Designing a nanobody against a CinA C-terminal domain-containing protein from Bacteroidota

Target sequence: MEFQKNLLEYISQSLMTADETISVVESVTSGCLQLAFSQMPNASLFYKGGITTYTMAEKVRLLNVDPDEAEECDCVSENIAETMALNVARLFESDWSIATTGYCTPIRNSSYKIFAYFSFAYKGEIVLTKKLELHPKTQALNAQLYYTEFILGCFKSEINQLLILK

Starting nanobody (VHH), numbered sequentially along the chain: QVQLVESGGGLVQPGGSLRLSCAASGFTFNNHRMNWVRQPPGKGLEWVSGIRSVEGRKTYADSVEGRFTIIRDNDKKMVYLQMTSLKTEDTAVYYCARYYSSDSSSSFRHEGQGTQVTVSS

The predicted pose of the binder on its target:
Amino acid sequence: MEFQKNLLEYISQSLMTADETISVVESVTSGCLQLAFSQMPNASLFYKGGITTYTMAEKVRLLNVDPDEAEECDCVSENIAETMALNVARLFESDWSIATTGYCTPIRNSSYKIFAYFSFAYKGEIVLTKKLELHPKTQALNAQLYYTEFILGCFKSEINQLLILK
Amino acid sequence: QVQLVESGGGLVQPGGSLRLSCAASGFTFNNHRMNWVRQPPGKGLEWVSGIRSVEGRKTYADSVEGRFTIIRDNDKKMVYLQMTSLKTEDTAVYYCARYYSSDSSSSFRHEGQGTQVTVSS
Repeated sequence: MEFQKNLLEYISQSLMTADETISVVESVTSGCLQLAFSQMPNASLFYKGGITTYTMAEKVRLLNVDPDEAEECDCVSENIAETMALNVARLFESDWSIATTGYCTPIRNSSYKIFAYFSFAYKGEIVLTKKLELHPKTQALNAQLYYTEFILGCFKSEINQLLILK
Repeated sequence: QVQLVESGGGLVQPGGSLRLSCAASGFTFNNHRMNWVRQPPGKGLEWVSGIRSVEGRKTYADSVEGRFTIIRDNDKKMVYLQMTSLKTEDTAVYYCARYYSSDSSSSFRHEGQGTQVTVSS
């Protein structure tokens, strides 16, 4: 499994130039983001690590997601993604974080759609939260890969924007 | 449900002042930086100013620096834009926003209706 080399190199160089760190938390992408960060040049200098909180119980236990809110939305909402992003950054003590939660298969709880929310946090504030929808016939692994590459592309754009506006 | 409600726009002469307000609800206000973005007649969106939630640092577009001041009140969940020395070029619909990126229009969301500012003699 490989991601665009230029994208990975850009993110690596941006984080090293800023002397900043990142952590990730996944659900639906189930390790794809963690793999992508581990493939970046000099990852040990900026990538603090990541976790996959696959179930509601682990989102609640590890990341203090509100159990009533999680039950209402099947752990898939903007606010859940934002909570996951803020709290994984606290857990790893990183400057940046990325969180994702969503569906890679069309099921009853997703109203037979495939979509995910992702959120970026930077130094205790949410930088971006966004929903990505895919065609419901997209195969699950392809959905996970598309989410991951889209998220990385958005992250490249946001870190570039933040450096300009600092 | 996220809601941003802008107000305080109006008609003002060049050199005048206005204060825009934005009331926020439906999200954890203190977790988000806030921005003012404007849309001049027949033109695209233009970022005006931003304010961070944690350290409160303010940033401004070159065209408004020194004339506009962004303020937030976390207790009241309000963002303000104090505008002075207004110019006809400042005529636009003004939106407050949680997200904005010059690289991608998909970062901006119309979460409020905006407020019209018209600077005219």

All structures and effects on binding described here are computer predictions, not measurements.

1. Problem: Nanobody N31 touches target L86 and makes a backbone hydrogen bond with I126, while nanobody R33 rests on target E125. Nanobody S106 and S107 graze target K130 and E158, respectively. What does N31H+R33A+S106W+S107W do? Solution: Predicted affinity is lower, so the starting nanobody remains the parent sequence. The variant cannot be placed reliably on the target, and no single substitution can be blamed.

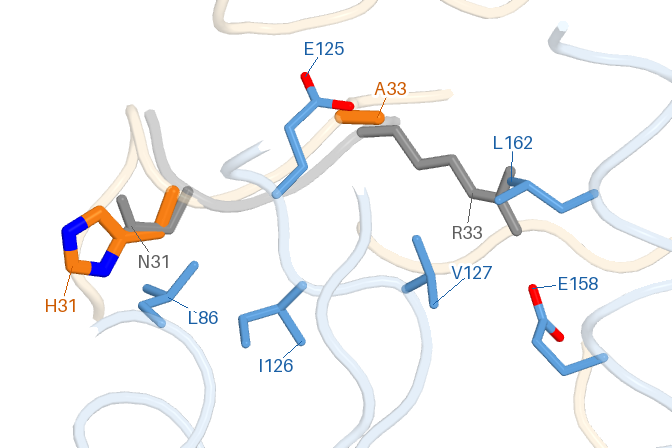
N31H+R33A near target L86, E125 and I126, with old side chains gray, new ones orange and target residues blue. In every panel, a dashed line is a polar contact in that particular model; the text follows the consensus of the predictions, so the two can differ.

2. Problem: Nanobody R33 lies against target E125. How does R33K fare alone? Solution: Predicted affinity is far lower, with no dependable binding geometry. Lysine keeps the positive charge, so arginine's shape or reach may matter in this sequence.

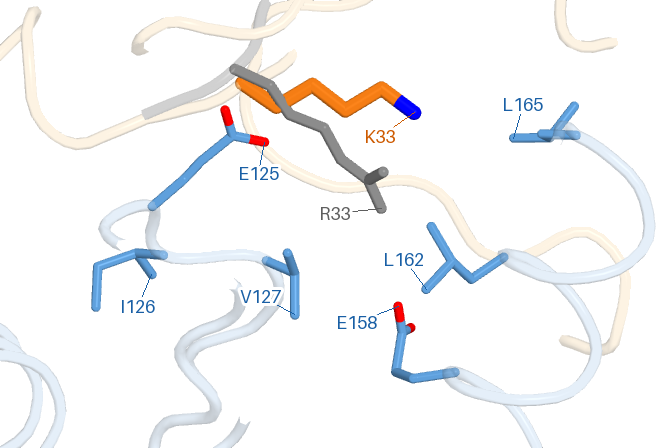
R33K beside target E125, I126 and V127.

3. Problem: Nanobody R33 touches target E125, and nanobody D103 hydrogen-bonds to target S157 and N160. Nanobody S101 skims target S157, E158 and Q161, as S106 does target K130. What follows from R33H+S101H+D103Y+S106D? Solution: The design has much lower predicted affinity. Its placement is too uncertain for contacts to explain why.

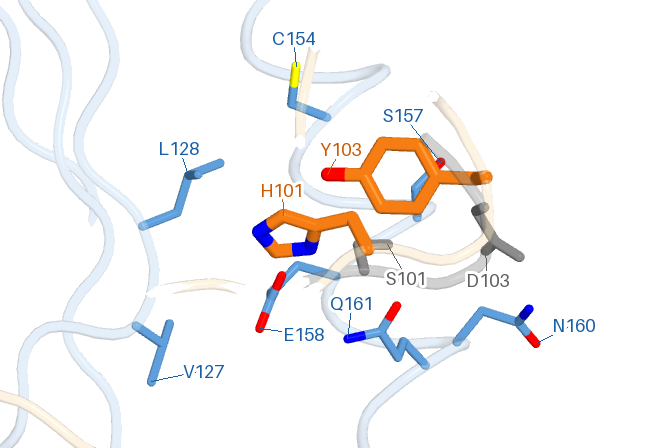
S101H+D103Y near target S157, E158, N160 and Q161.

4. Problem: Nanobody R57 only brushes target K166. What does R57K change? Solution: Predicted affinity is about the same, and the substitution is not kept. Lysine makes the same faint contact, suggesting that this position contributes little here.

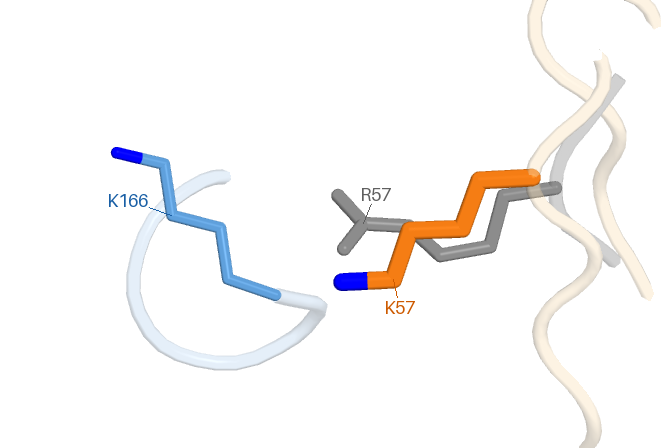
R57K beside target K166.

5. Problem: Nanobody H32 hydrogen-bonds to target E82 and leans on I126. What happens with H32M? Solution: Predicted affinity is far lower, and no reliable complex emerges. Methionine cannot donate a side-chain hydrogen bond to the glutamate, which may contribute.

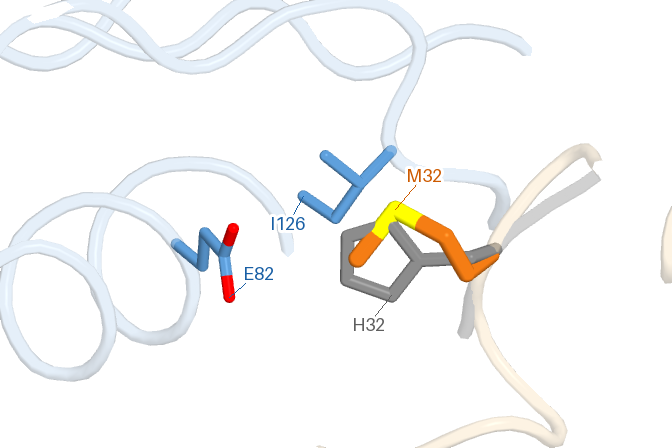
H32M near target E82 and I126.

6. Problem: Nanobody R33 and R52 both contact target E125, with R52 forming a salt bridge. Nanobody R57 grazes target K166, and nanobody S104 has no consistent partner. How does R33K+R52L+R57K+S104D compare? Solution: Predicted affinity is far higher, and this design becomes the parent sequence. K33 pairs its backbone with that of target I126 and touches target V127 and L162, while L52 nestles against target Y122, E125 and L162. K57 hydrogen-bonds to the target's L162 backbone, and D104 forms a salt bridge with target K130. Leucine plausibly suits this partly hydrophobic patch, and aspartate complements the lysine, but neither effect is isolated. R33K was harmful alone, so its effect appears to depend on the accompanying substitutions.

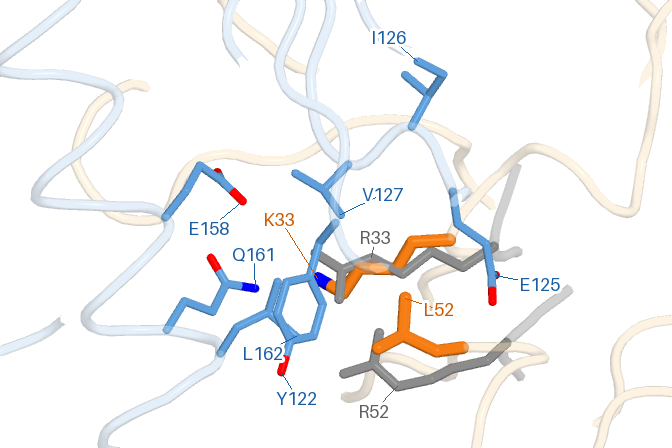
R33K+R52L among target Y122, E125, I126, V127 and L162.

7. Problem: Nanobody N30 skims target E125, to which nanobody S53 makes a backbone hydrogen bond. Nanobody K33 meets target I126, V127 and L162, and nanobody R109 bonds with target E78 and the T129 backbone. What does N30K+K33F+S53K+R109Q do? Solution: Predicted affinity is much lower, without a trustworthy placement. Larger residues at 33 and 53 may crowd the target strand, though the individual effects cannot be separated.

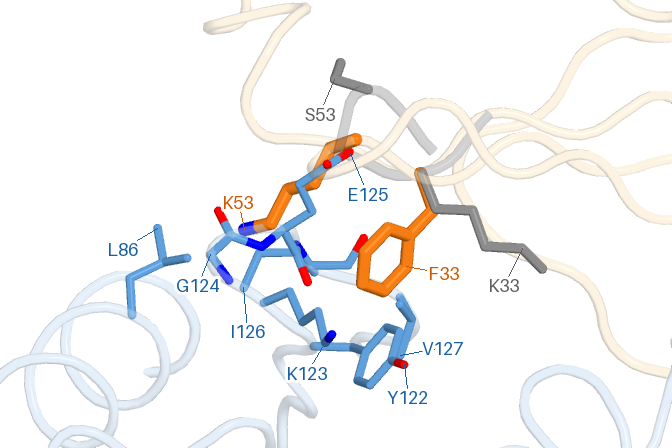
K33F+S53K laid onto the parent's pose, near target E125, I126 and V127.

8. Problem: Nanobody N31 contacts target L86 and I126, and nanobody R109 bonds with target E78 and T129. Nanobody S101 grazes target S157, E158 and Q161, as S107 does target L128 and K130. What comes of N31S+S101I+S107A+R109S? Solution: The result is far lower predicted affinity. S31 keeps the backbone bond to target I126, I101 reaches target L128 and C154, and A107 brushes target K130, but S109 has no stable partner. Losing the salt bridges from R109 to target E78 and from D104 to target K130 may outweigh the gains, including a bridge from K33 to target E158.

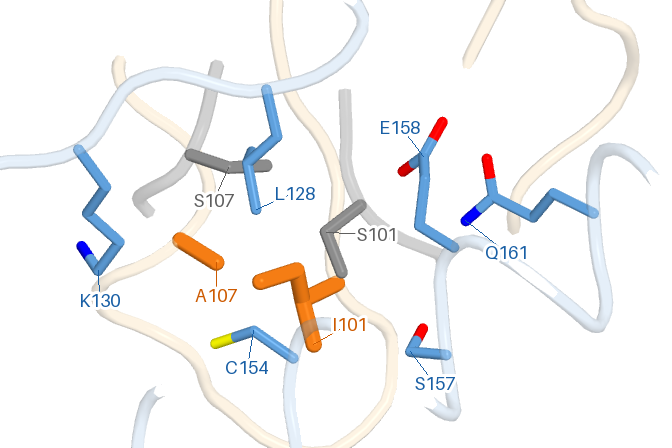
S101I+S107A near target L128, K130 and C154.

9. Problem: Nanobody D103 touches and hydrogen-bonds to target S157. What is the effect of D103F? Solution: Predicted affinity is higher, and D103F joins the parent sequence. The ring lies along target F150, G153 and C154, a largely nonpolar helix face where glycine probably leaves room for it. Nearby, nanobody S101 and D104 gain contacts with target L128 and F150, respectively, and nanobody Y99 hydrogen-bonds to target E78.

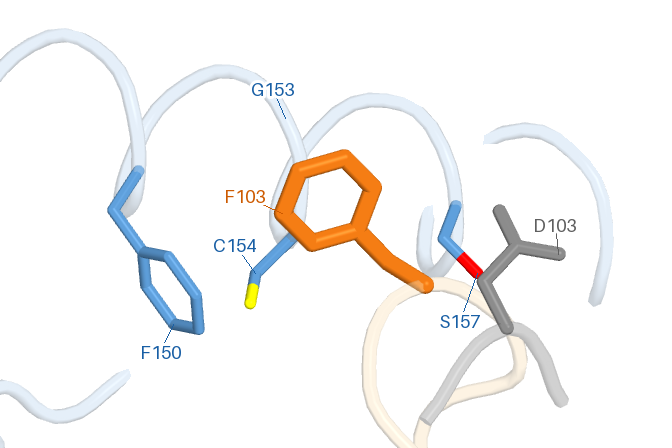
D103F beside target F150, G153, C154 and S157.

10. Problem: Nanobody S102 makes only glancing contact with target S157. How does S102L fare? Solution: Predicted affinity is essentially unchanged, so serine stays. Leucine merely skims target S157 and Q161, probably burying too little surface to help.

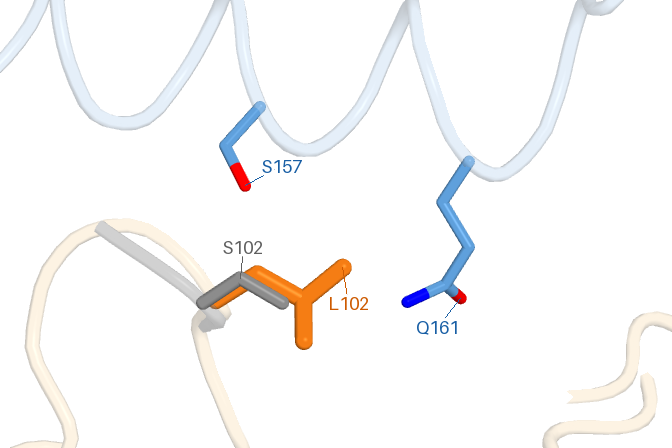
S102L near target S157 and Q161.

11. Problem: Nanobody S53 hydrogen-bonds to target E125 through both backbone and side chain. What does S53R do? Solution: Predicted affinity is far lower, and the binding geometry becomes uncertain. Although arginine could complement the glutamate's charge, it may be too large for the space serine occupies.

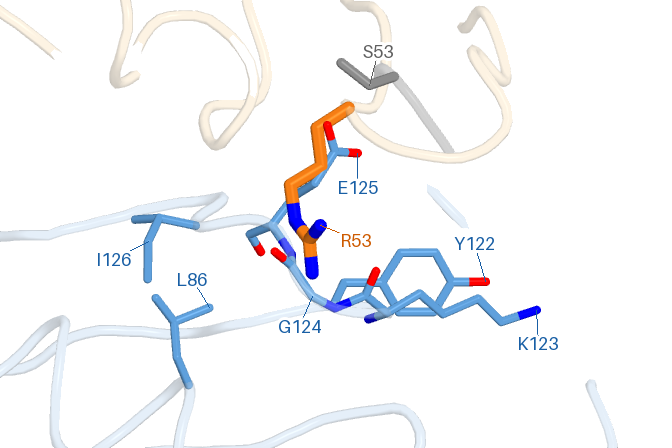
S53R laid onto the parent's pose, near target G124, E125 and I126.

12. Problem: Nanobody N31 pairs with the target's I126 backbone, and nanobody F103 covers target F150, G153 and C154. Nanobody D104 and S106 bond with target K130, and D104 also touches target F150. What follows from N31Q+F103D+D104S+S106A? Solution: This design has lower predicted affinity. Q31 keeps the backbone bond and D103 bonds to the target's C154 backbone, but S104 and A106 give up the bonds to target K130. Those losses and the missing aromatic ring are plausible causes.

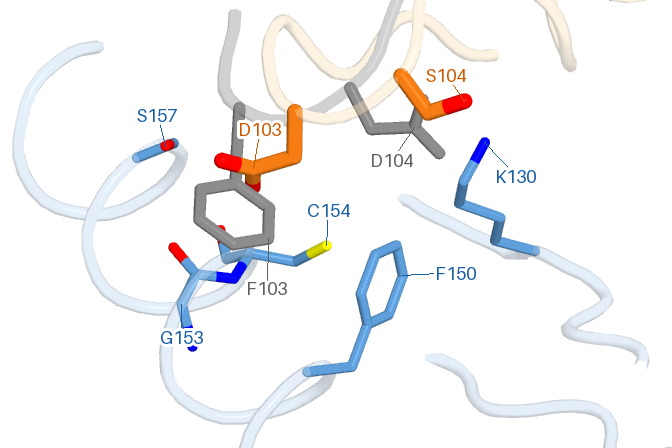
F103D+D104S near target K130, F150 and C154.

13. Problem: Nanobody V54 sits against target K123 and E125, with a backbone hydrogen bond to the latter. What happens with V54Q? Solution: Predicted affinity is lower. Glutamine keeps the hydrogen bond but loses the packing, suggesting that a compact nonpolar side chain fits better.

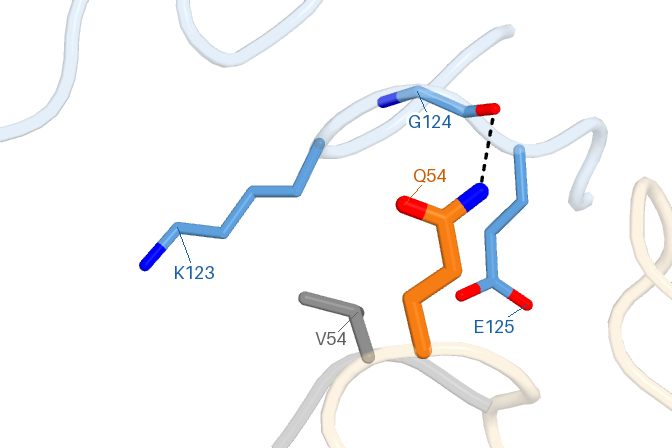
V54Q beside target K123, G124 and E125.

14. Problem: Nanobody H32 rests against target I126. How does H32V compare? Solution: Valine gives lower predicted affinity. It only brushes target E125 and I126, and is probably too short to replace the ring. Since methionine also did poorly earlier, hydrophobicity alone seems insufficient here.

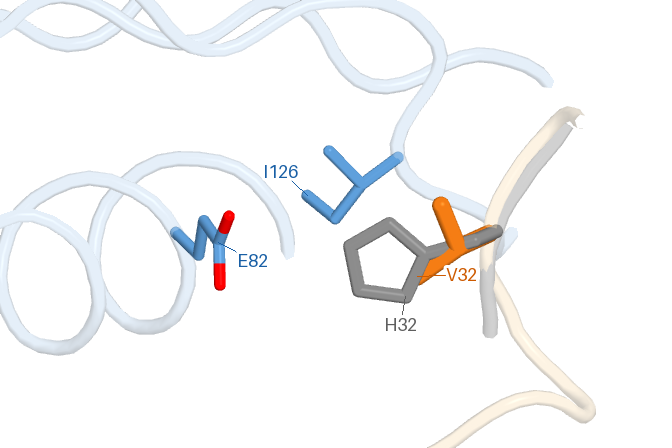
H32V near target E82 and I126.

15. Problem: Nanobody S101 touches target L128. What does S101M do? Solution: Predicted affinity is lower. Methionine reaches target L128, K130 and C154, but nanobody F103 shifts from target F150 and G153 toward S157, and nanobody D104 also leaves F150. The added bulk seems to displace more useful contacts.

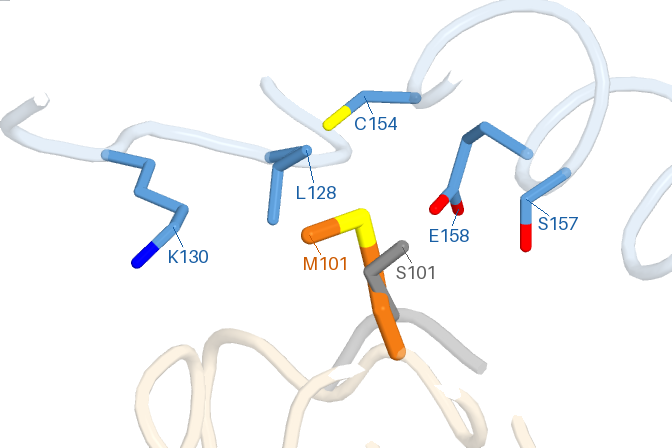
S101M among target L128, K130 and C154.

16. Problem: Nanobody N31 shares a backbone hydrogen bond with target I126. What comes of N31Y? Solution: Predicted affinity is much lower. The nanobody shifts, Y31 finds no lasting contact, and nanobody R98 loses its salt bridge to target E78. Serine and glutamine preserved the backbone bond, so tyrosine's bulky ring may be what disrupts it.

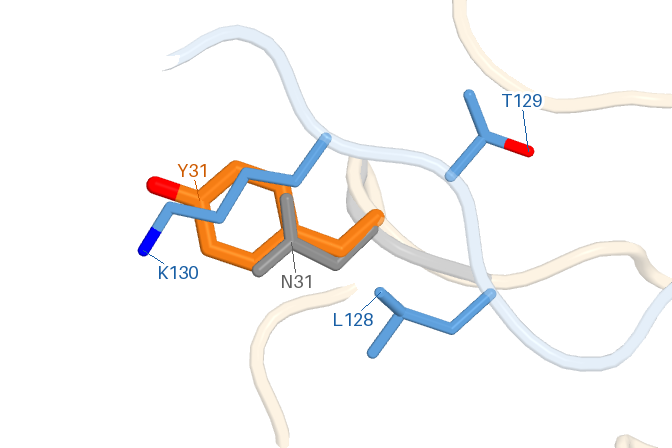
N31Y with the parent laid onto the new pose, near target L128, T129 and K130.

17. Problem: Nanobody Y99 hydrogen-bonds to target E78 and E82 and lies against L128 and T129. What is the effect of Y99N? Solution: Predicted affinity is higher, and Y99N enters the parent sequence. Asparagine touches target T129 and hydrogen-bonds to its backbone. Nanobody V54 and E55 gain contacts with target Y122 and K123, respectively, and nanobody R72 forms a salt bridge with target E125, while some other contacts lapse. The smaller polar residue may let the nanobody settle better along the strand.

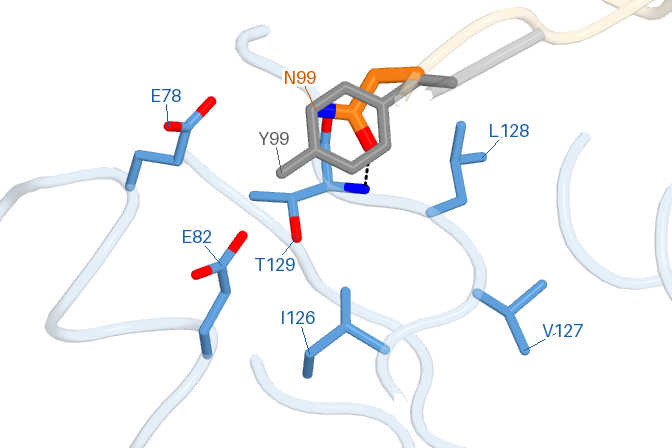
Y99N near target E78, E82, L128 and T129.

18. Problem: Nanobody Y100 lightly touches target L128 and E158. How does Y100F fare? Solution: Predicted affinity holds about level, and tyrosine stays. Phenylalanine makes the same marginal contacts, so the hydroxyl appears to matter little.

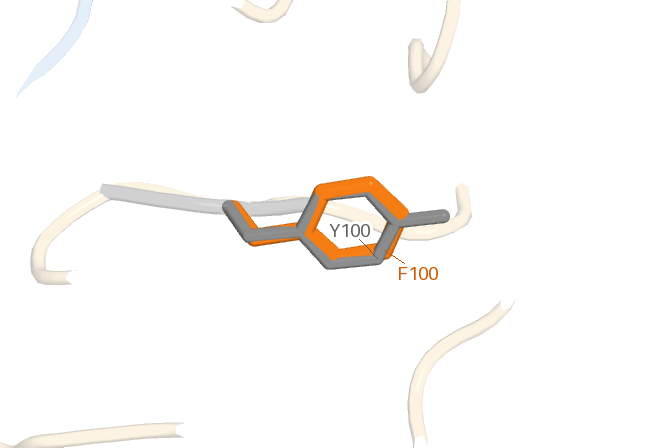
Y100F, with no target residue close enough to be drawn.

The best design carries R33K+R52L+R57K+Y99N+D103F+S104D. Its interface is modelled with confidence, and its predicted affinity is far higher than that of the starting nanobody.

Final sequence: QVQLVESGGGLVQPGGSLRLSCAASGFTFNNHKMNWVRQPPGKGLEWVSGILSVEGKKTYADSVEGRFTIIRDNDKKMVYLQMTSLKTEDTAVYYCARNYSSFDSSSFRHEGQGTQVTVSS

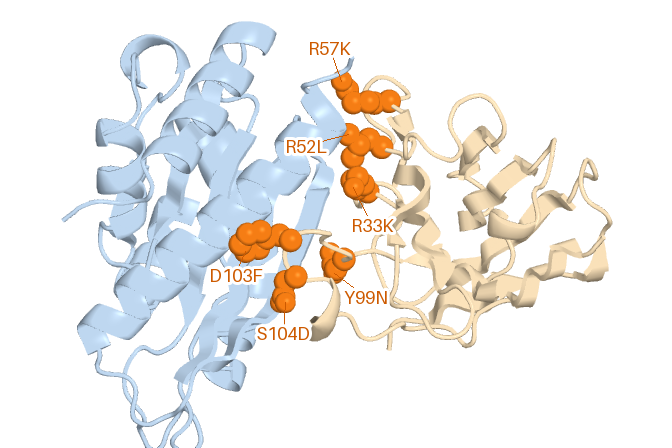
The final complex, with the target pale blue, the nanobody pale orange and side chains that differ from the start as orange spheres.

The predictions favor a binder that follows the target strand from E125 to K130, using backbone hydrogen bonds from nanobody positions 31, 33, 53 and 54 and a small polar asparagine at 99. Along this strand they prefer histidine at 32, serine at 53 and valine at 54. An aromatic ring at 103 suits the target helix at F150, G153 and C154, with a small residue at 101 apparently leaving it room.

They also favor lysine at 33 near target E158 and Q161, leucine at 52 against target Y122 and L162, and aspartate at 104 near target K130, although these gained only as a group that included R57K. Salt bridges from nanobody E55, R72 and R98 to target K123, E125 and E78, respectively, round out the modelled interface.

The predictions argue against bulky replacements at nanobody positions 31, 53 and 101, nonpolar replacements at 32, and R33K alone in the starting sequence. The single substitutions tried at 57, 100 and 102 make little predicted difference.